Mutating a helical minibinder against an ABC transporter substrate-binding protein

A protein surface that mixes hydrocarbon with charge poses a problem for any binder: nonpolar side chains can be covered profitably, but the charged groups beside them must keep their water or find a partner. The site considered here, on an ABC transporter substrate-binding protein from Pseudomonadota, was such a surface, with leucine, isoleucine and alanine lying among lysines, glutamines and acidic residues. The binder was a helical protein of 81 residues. All structures were computed, and the effects of mutations came from comparing predicted interfaces, with nothing measured experimentally.

Target sequence: MSLGAVMVPASSPIKTLADLKGRKLAVAGGAIDKSWLLLQASMKQDGIDLKSEATIAYGAPPLIAAKALDGEMEASLNFWNFCAQLEAKGFRRLAGIED

Starting binder sequence: SKYQKAEKKKYRKKQRKIFQKRLNKKLPSMSPKKARRVKQLMFNLIDILVDTLVDDGTNMEEKEKQFKKILEDFFDRLVNQ

This is the structural model for those sequences.
């Protein structure tokens, strides 16, 4: 199954999903997006309530990808195809939801 | 609100009970370690989804349809990993 991933700029201090605490995360799709739901559930197993501990902004997938490429996003969760586009431009994929 | 909080608790309990029955049917095909991980993750997903759908004000019949579809998809994926 090809889930999305959290993407950050290459130079970002964000190294792990836990580093998202206190930061802004742009989420493609919406509040019931499968990747977003699974991310929240996985981090809750580690004692992190990401929805309350980060600042979440929802948006359209192409818009979030474009803003990320322009350097406007600290972190973004997008669909696989957009994650691949960001990786091609040197963005880092944080340790994945699929783990 | 107190009404929303009580509704979330009631619906969480209902959905967890339904899900536990489904998990029990699949237990013979899973290792004990995998079964515990699937149970934990699915209970977290139920809690998150209940909170999300109750807060958005969608009527209960529509919520149950969305809930069932999403949870069944996640469960099938986790069991078949």

In the starting model, binder helix 2 laid L41, L45, I48 and L49 over the target's helical stretch from L37 to A41, while binder N44 formed a hydrogen bond to the backbone of target A41. From binder helix 3, I70 and F74 reached the patch formed by target I32, K34, L37 and L38, and D73 made a salt bridge with target K34. Each step below was made on, and compared with, the best design up to that point, called the parent.

Step 1. R77S was predicted to be neutral. In the parent, this arginine of binder helix 3 rested against target M1 and brought its positive charge close to that of target K34. Serine removed the like-charge pairing but only grazed M1. Relief of repulsion and loss of packing may have cancelled, and the parent was kept.

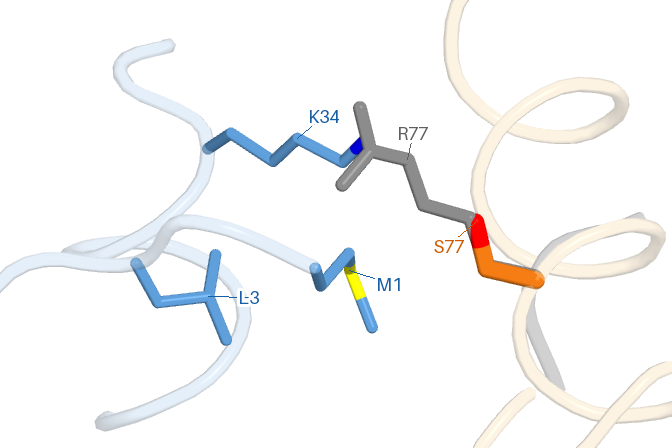
R77S near target M1, L3 and K34, with the old side chain in gray, the new one in orange and the target's residues in blue. Dashes in these pictures mark polar contacts in a single prediction; the text follows the consensus of the predictions, so the two can differ.

Step 2. With N44Q, predicted binding was unchanged. The asparagine, in binder helix 2, had hydrogen-bonded to the backbone of target A41 and lain against target A41 and K44. Glutamine, longer by one methylene, retained only the packing on A41. Elsewhere binder Q40 lost touch with target Q45, while binder L45, L49 and Q81 gained contacts with target L38, I32 and D99, respectively. These gains perhaps offset the missing hydrogen bond. The mutation was not carried forward.

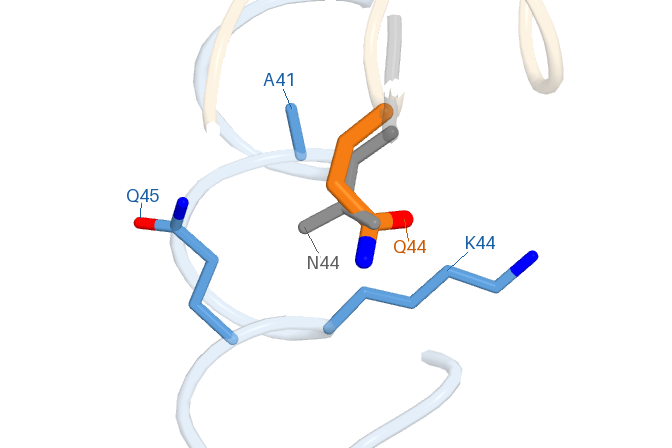
N44Q beside target A41, K44 and Q45.

Step 3. F74L was predicted to be beneficial. The phenylalanine of binder helix 3 had covered target K34, L37 and L38, whereas the leucine packed only against K34. Helix 2 also adjusted: binder L45 gained target L38, and binder L41 exchanged L38 for target S42. A smaller side chain may have let the two helices settle more comfortably on the target, so the reach of a single residue was a poor guide to the whole interface. This variant became the parent.

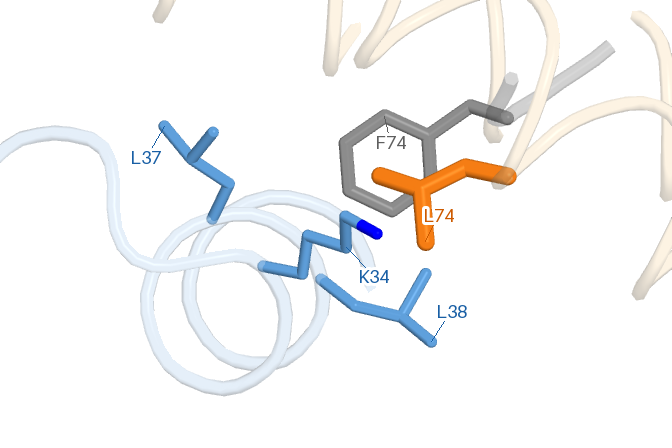
F74L with target K34, L37 and L38.

Step 4. D47W had no appreciable effect on predicted affinity. The aspartate in binder helix 2 had scarcely reached target K44, and tryptophan packed against that lysine. An indole ring can lie favorably along a lysine side chain, but this added contact, probably at the exposed rim of the site, brought no evident return. The parent retained D47.

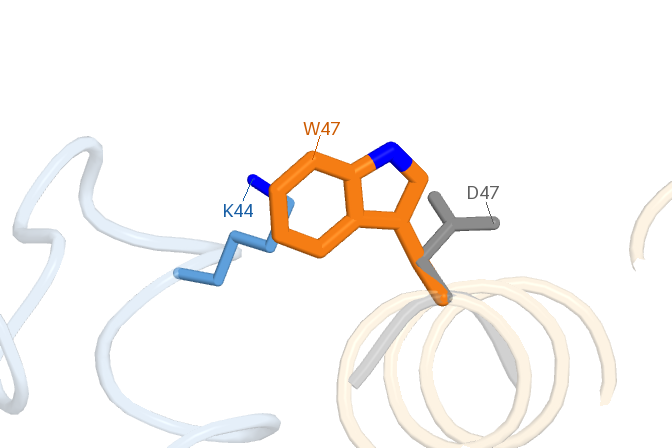
D47W next to target K44.

Step 5. Predicted affinity was much lower after L74Y. The binder's leucine had packed against target K34, and the tyrosine lay on target L38 instead. Binder L41 lost its contacts with target A41 and S42, and binder I70 lost target I32, so both helices were disturbed. Together with step 3, this suggested that the position had limited room for a ring, and still less for one bearing a hydroxyl that would need a hydrogen-bonding partner. Leucine stayed.

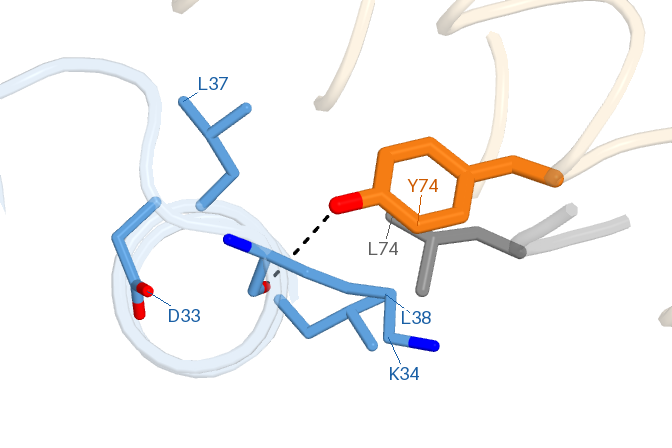
L74Y among target D33, K34, L37 and L38.

Step 6. I48T was predicted to be deleterious. Isoleucine in binder helix 2 had packed on target Q40 and A41, but threonine reached only Q40. Binder N44 also lost its contact with target K44, and new contacts of binder L41 with target L38 and binder L49 with target I32 did not compensate. Threonine is β-branched like isoleucine but smaller and more polar, and it probably covered the target helix less well. The mutation was discarded.

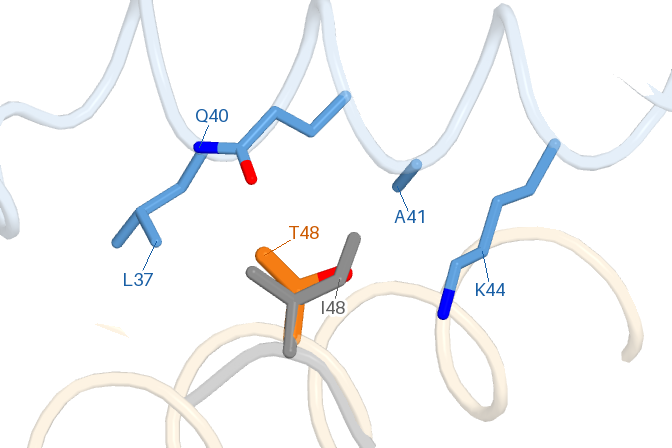
I48T facing target L37, Q40, A41 and K44.

Step 7. Combining L45E, L53V and L74I greatly reduced predicted binding. In the parent, binder L45 sat on target L37, L38 and A41, binder L53 on target I32, and binder L74 on target K34. The variant could not be placed reliably on the target, so its contacts were unknown. A carboxylate in the middle of a nonpolar patch was the most obvious liability, since burying it would strip away its water, but the mutations were not separated and the other two may have contributed. None was kept.

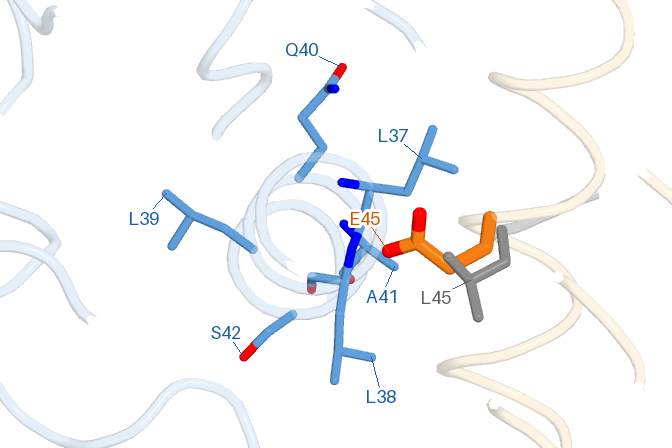
L45E, with the variant superimposed on the parent's pose, near target L37, L38, Q40 and A41.

Step 8. D73E left predicted binding unchanged. At this position in binder helix 3, both aspartate and glutamate packed against target K34 and formed a salt bridge with it. Lysine is long and flexible, and it could apparently meet a carboxylate at either distance. The parent kept its aspartate.

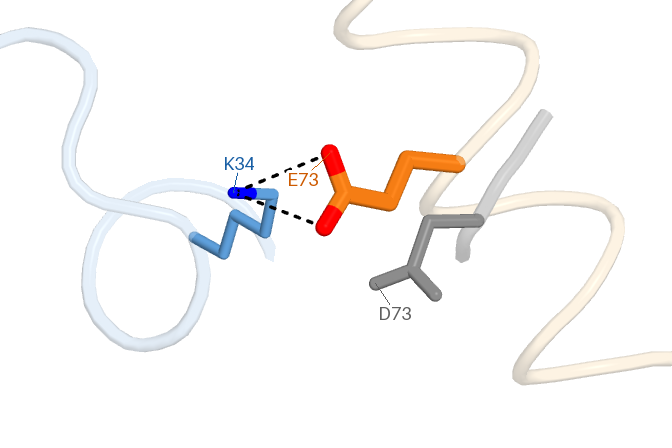
D73E beside target K34.

Step 9. Predicted affinity was higher with T52L. Threonine and leucine, in binder helix 2, each packed against target A31, and in the variant binder F67 also made contact with target I32. Leucine offers more nonpolar surface than threonine and is better suited to a helix, so it may have sealed this end of the interface more closely against the target loop. The variant became the new parent.

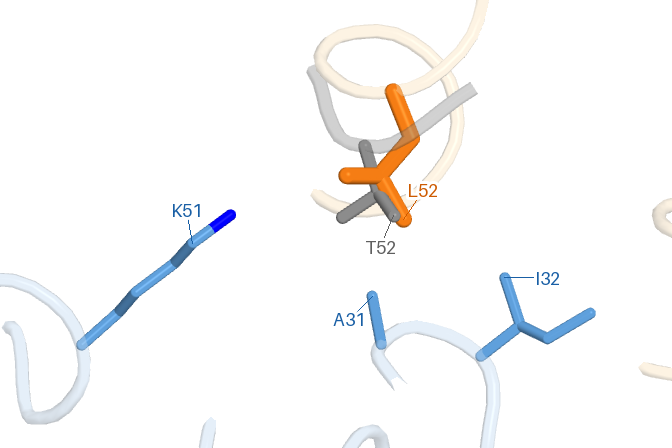
T52L with target A31, I32 and K51.

Step 10. I48N was predicted to be strongly deleterious. Where the binder's isoleucine had packed against target Q40 and A41, asparagine merely brushed them and target L37. The loss was greater than that caused by threonine in step 6, although on a later parent. Both results fitted a need for hydrocarbon bulk at this position, and the amide supplied even less of it than threonine had. I48 was retained.

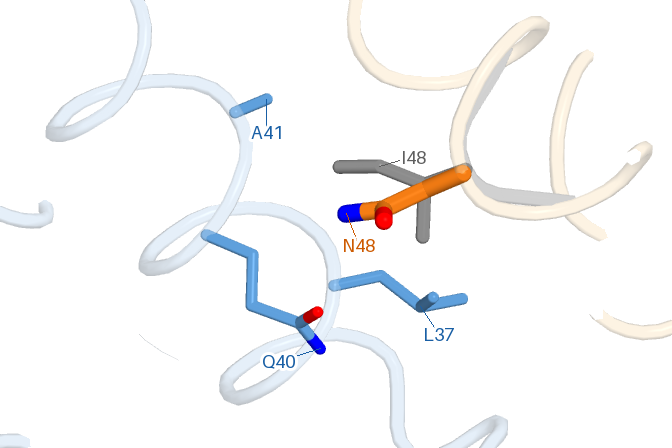
I48N near target L37, Q40 and A41.

Step 11. The triple mutation N44T, R77L and L78Y gave a far lower predicted affinity. In the parent, binder N44 hydrogen-bonded to the backbone of target A41, and binder L78 lay just within reach of target L38. Binder R77 by now hydrogen-bonded to the backbone of target M1 and packed on target M1 and L3. No dependable model of the variant complex emerged. Changes at positions 44 and 77 had been tolerated singly in earlier parents, but with different residues, so the damage could not be assigned to any one mutation. The parent stood.

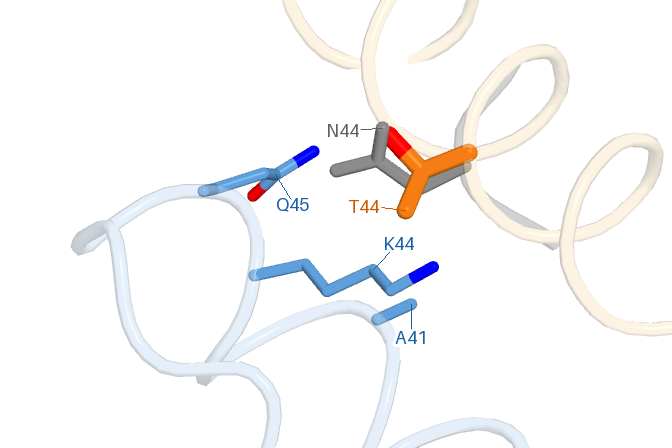
N44T beside target A41, K44 and Q45.

Step 12. Q81H reduced predicted binding. The binder's C-terminal glutamine, outside the helices, had made only glancing contact with target E98 and D99, and histidine made no persistent contact at all. The loss of so slight an interaction did not readily explain the result. The mutation was dropped.

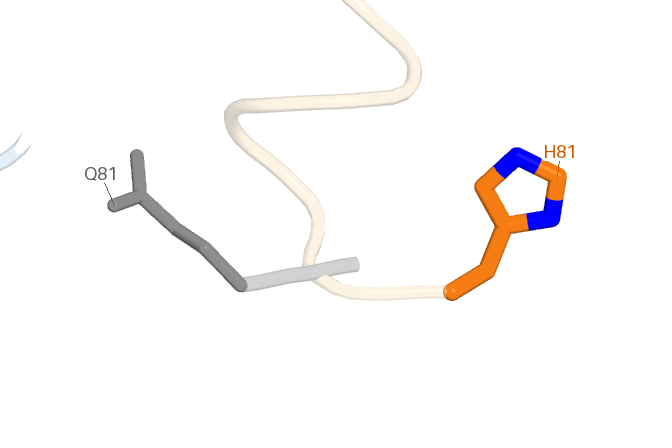
Q81H, with the parent binder superimposed on the new pose and no target residue near enough to be drawn.

Step 13. F67Y was predicted to be beneficial. Both rings, projecting from binder helix 3, packed against target I32, and the contacts showed no reason for the gain. Possibly the hydroxyl could remain in water here while the ring covered the isoleucine. The same exchange of hydrogen for hydroxyl can therefore have different consequences at different sites, since tyrosine had fared badly at position 74. Y67 was carried into the next parent.

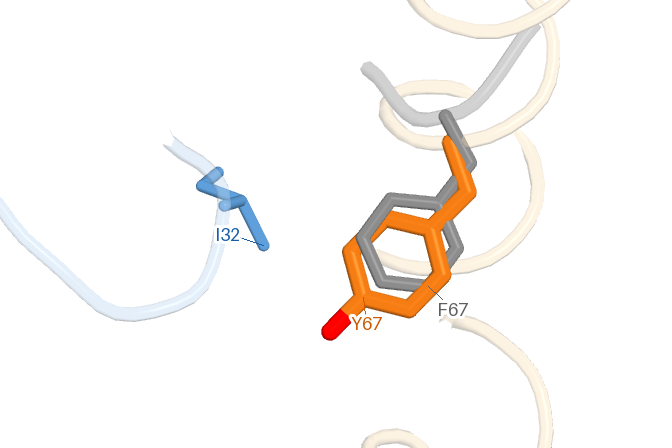
F67Y against target I32.

Step 14. The mutation Q66E was neutral in the prediction. Glutamine and glutamate at this position in binder helix 3 both lay at the margin of contact with target I32. The new charge presumably stayed solvated, with little cost or benefit. The parent was unchanged.

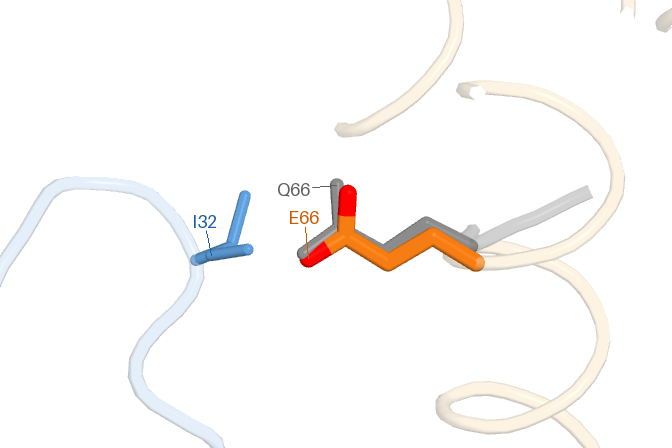
Q66E near target I32.

Step 15. Predicted affinity fell with R77E. In this parent, the binder's arginine hydrogen-bonded to the backbone of target M1, packed on target L3 and formed a salt bridge with target E98. Glutamate gave up these interactions, packing on M1 and pairing with target K34, while binder D73 lost its packing against that lysine. Because serine had been tolerated in step 1, the cost may have come partly from the negative charge itself, which lay near target E98 and could compete with binder D73 for K34. The charge reversal was not kept.

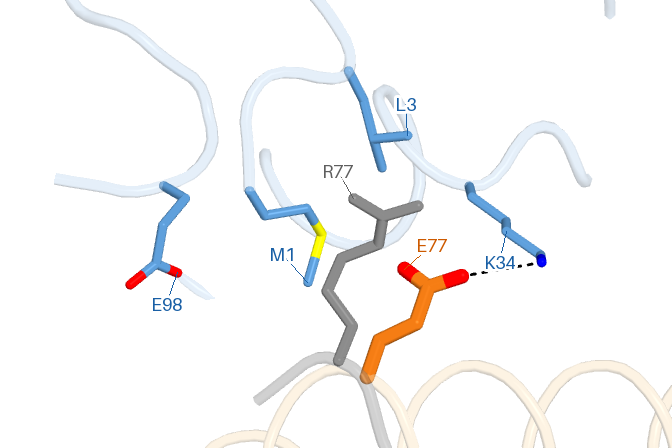
R77E among target M1, L3, K34 and E98.

Step 16. Together, Q15Y, Q66E and R77Y improved predicted binding. Binder position 15, in helix 1, had no lasting target contact before or after, and position 66 still only skimmed target I32. At position 77, the arginine's hydrogen bond and salt bridge gave way to a tyrosine packed on target M1, L3 and L38, and binder I70 gained contact with target K34. Since Q66E alone had been neutral, the ring's coverage of this nonpolar cluster was a plausible source of the gain, but R77Y was never tested alone, and an indirect effect of Q15Y could not be excluded. All three mutations entered the parent.

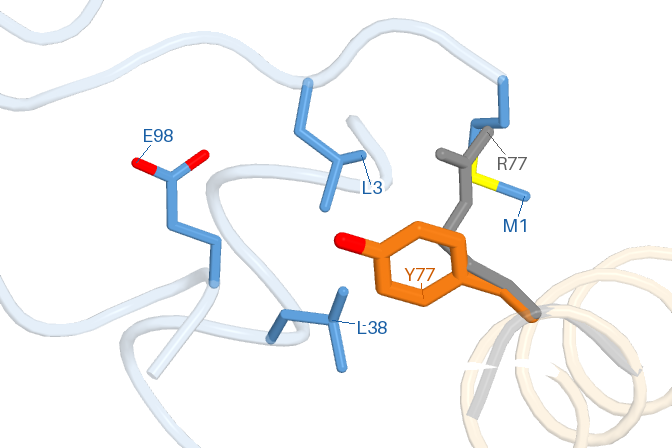
R77Y with target M1, L3, L38 and E98.

Step 17. L49D was predicted to be highly deleterious. The leucine of binder helix 2 had packed against target L37, and with aspartate in its place the complex had no well-defined arrangement. This single mutation removed a leucine-to-leucine contact and put a short, charged side chain opposite hydrocarbon. The cost of dehydrating that charge was a likely cause, perhaps compounded by the poor helix propensity of aspartate. L49 remained.

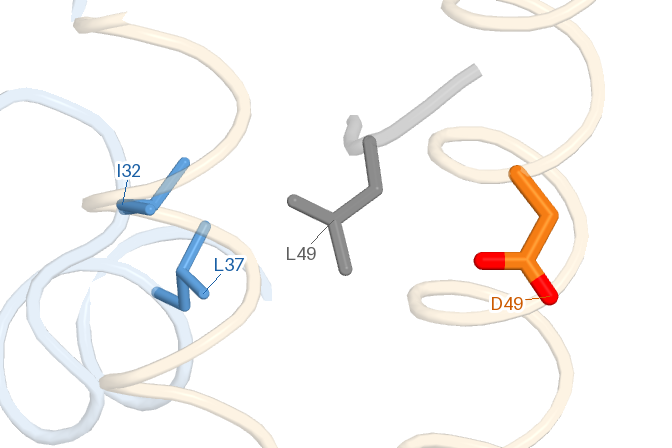
L49D, with the variant superimposed on the parent's pose, near target I32 and L37.

Step 18. Predicted binding was sharply reduced by L41Q, I48D and Y77L in combination. In the parent, binder L41 packed on target A41, S42 and Q45, binder I48 on target Q40 and A41, and binder Y77 on target M1, L3 and L38. The variant's position on the target was too uncertain for contacts to be assigned. I48D fitted the pattern of unfavorable polar substitutions in steps 6 and 10, though its share could not be separated from those of the other two. The variant was rejected.

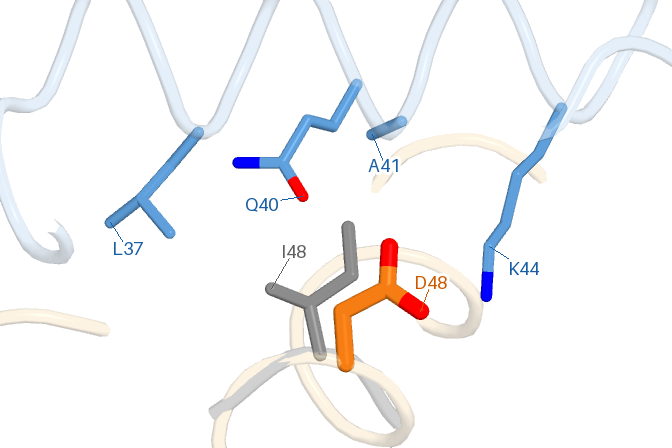
I48D, with the variant superimposed on the parent's pose, near target L37, Q40, A41 and K44.

The best design overall was the one made in step 16, which differed from the start by Q15Y, T52L, Q66E, F67Y, F74L and R77Y. Its interface was modelled with confidence, and its predicted binding was much better than that of the starting design.

Final binder sequence: SKYQKAEKKKYRKKYRKIFQKRLNKKLPSMSPKKARRVKQLMFNLIDILVDLLVDDGTNMEEKEKEYKKILEDLFDYLVNQ

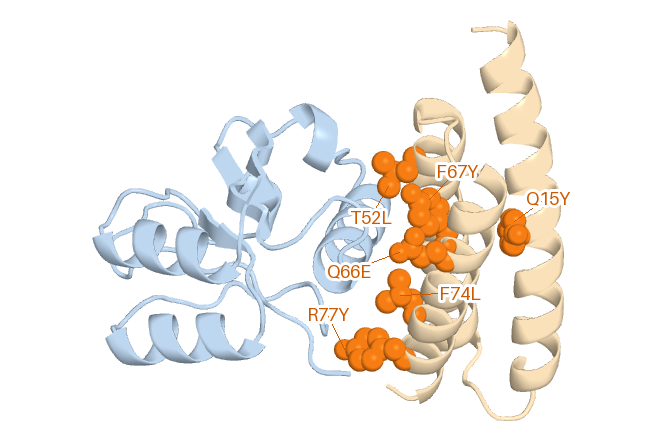
The whole final complex, with the target in pale blue, the binder in pale orange and the side chains that differ from the start as orange spheres.

For this target, the predictions favored a continuous nonpolar face built from binder helices 2 and 3. On helix 2, L41, L45, I48 and L49 covered the target helix around L37 and A41, with the clearest evidence for hydrocarbon side chains at positions 48 and 49, and leucine was preferred to threonine at position 52, over target A31. On helix 3, tyrosine at 67 and I70 covered target I32. Position 74 was best served by leucine, which in the final model reached target M1, K34, L37 and L38, with binder L78 also on L38. Tyrosine at 77 covered target M1, L3 and L38, although its benefit was seen only in combination.

Polar groups were accommodated around this face. Either acidic residue at binder position 73 paired with target K34, and in the final model binder R37 and Q40 hydrogen-bonded to target Q45 and binder N44 to the backbone of target A41. Single changes at positions 44, 47 and 66 made little difference. The predictions argued against histidine at 81 and glutamate at 77, and most strongly against tyrosine at 74 and small polar or charged side chains at 48 and 49, in the middle of the nonpolar face.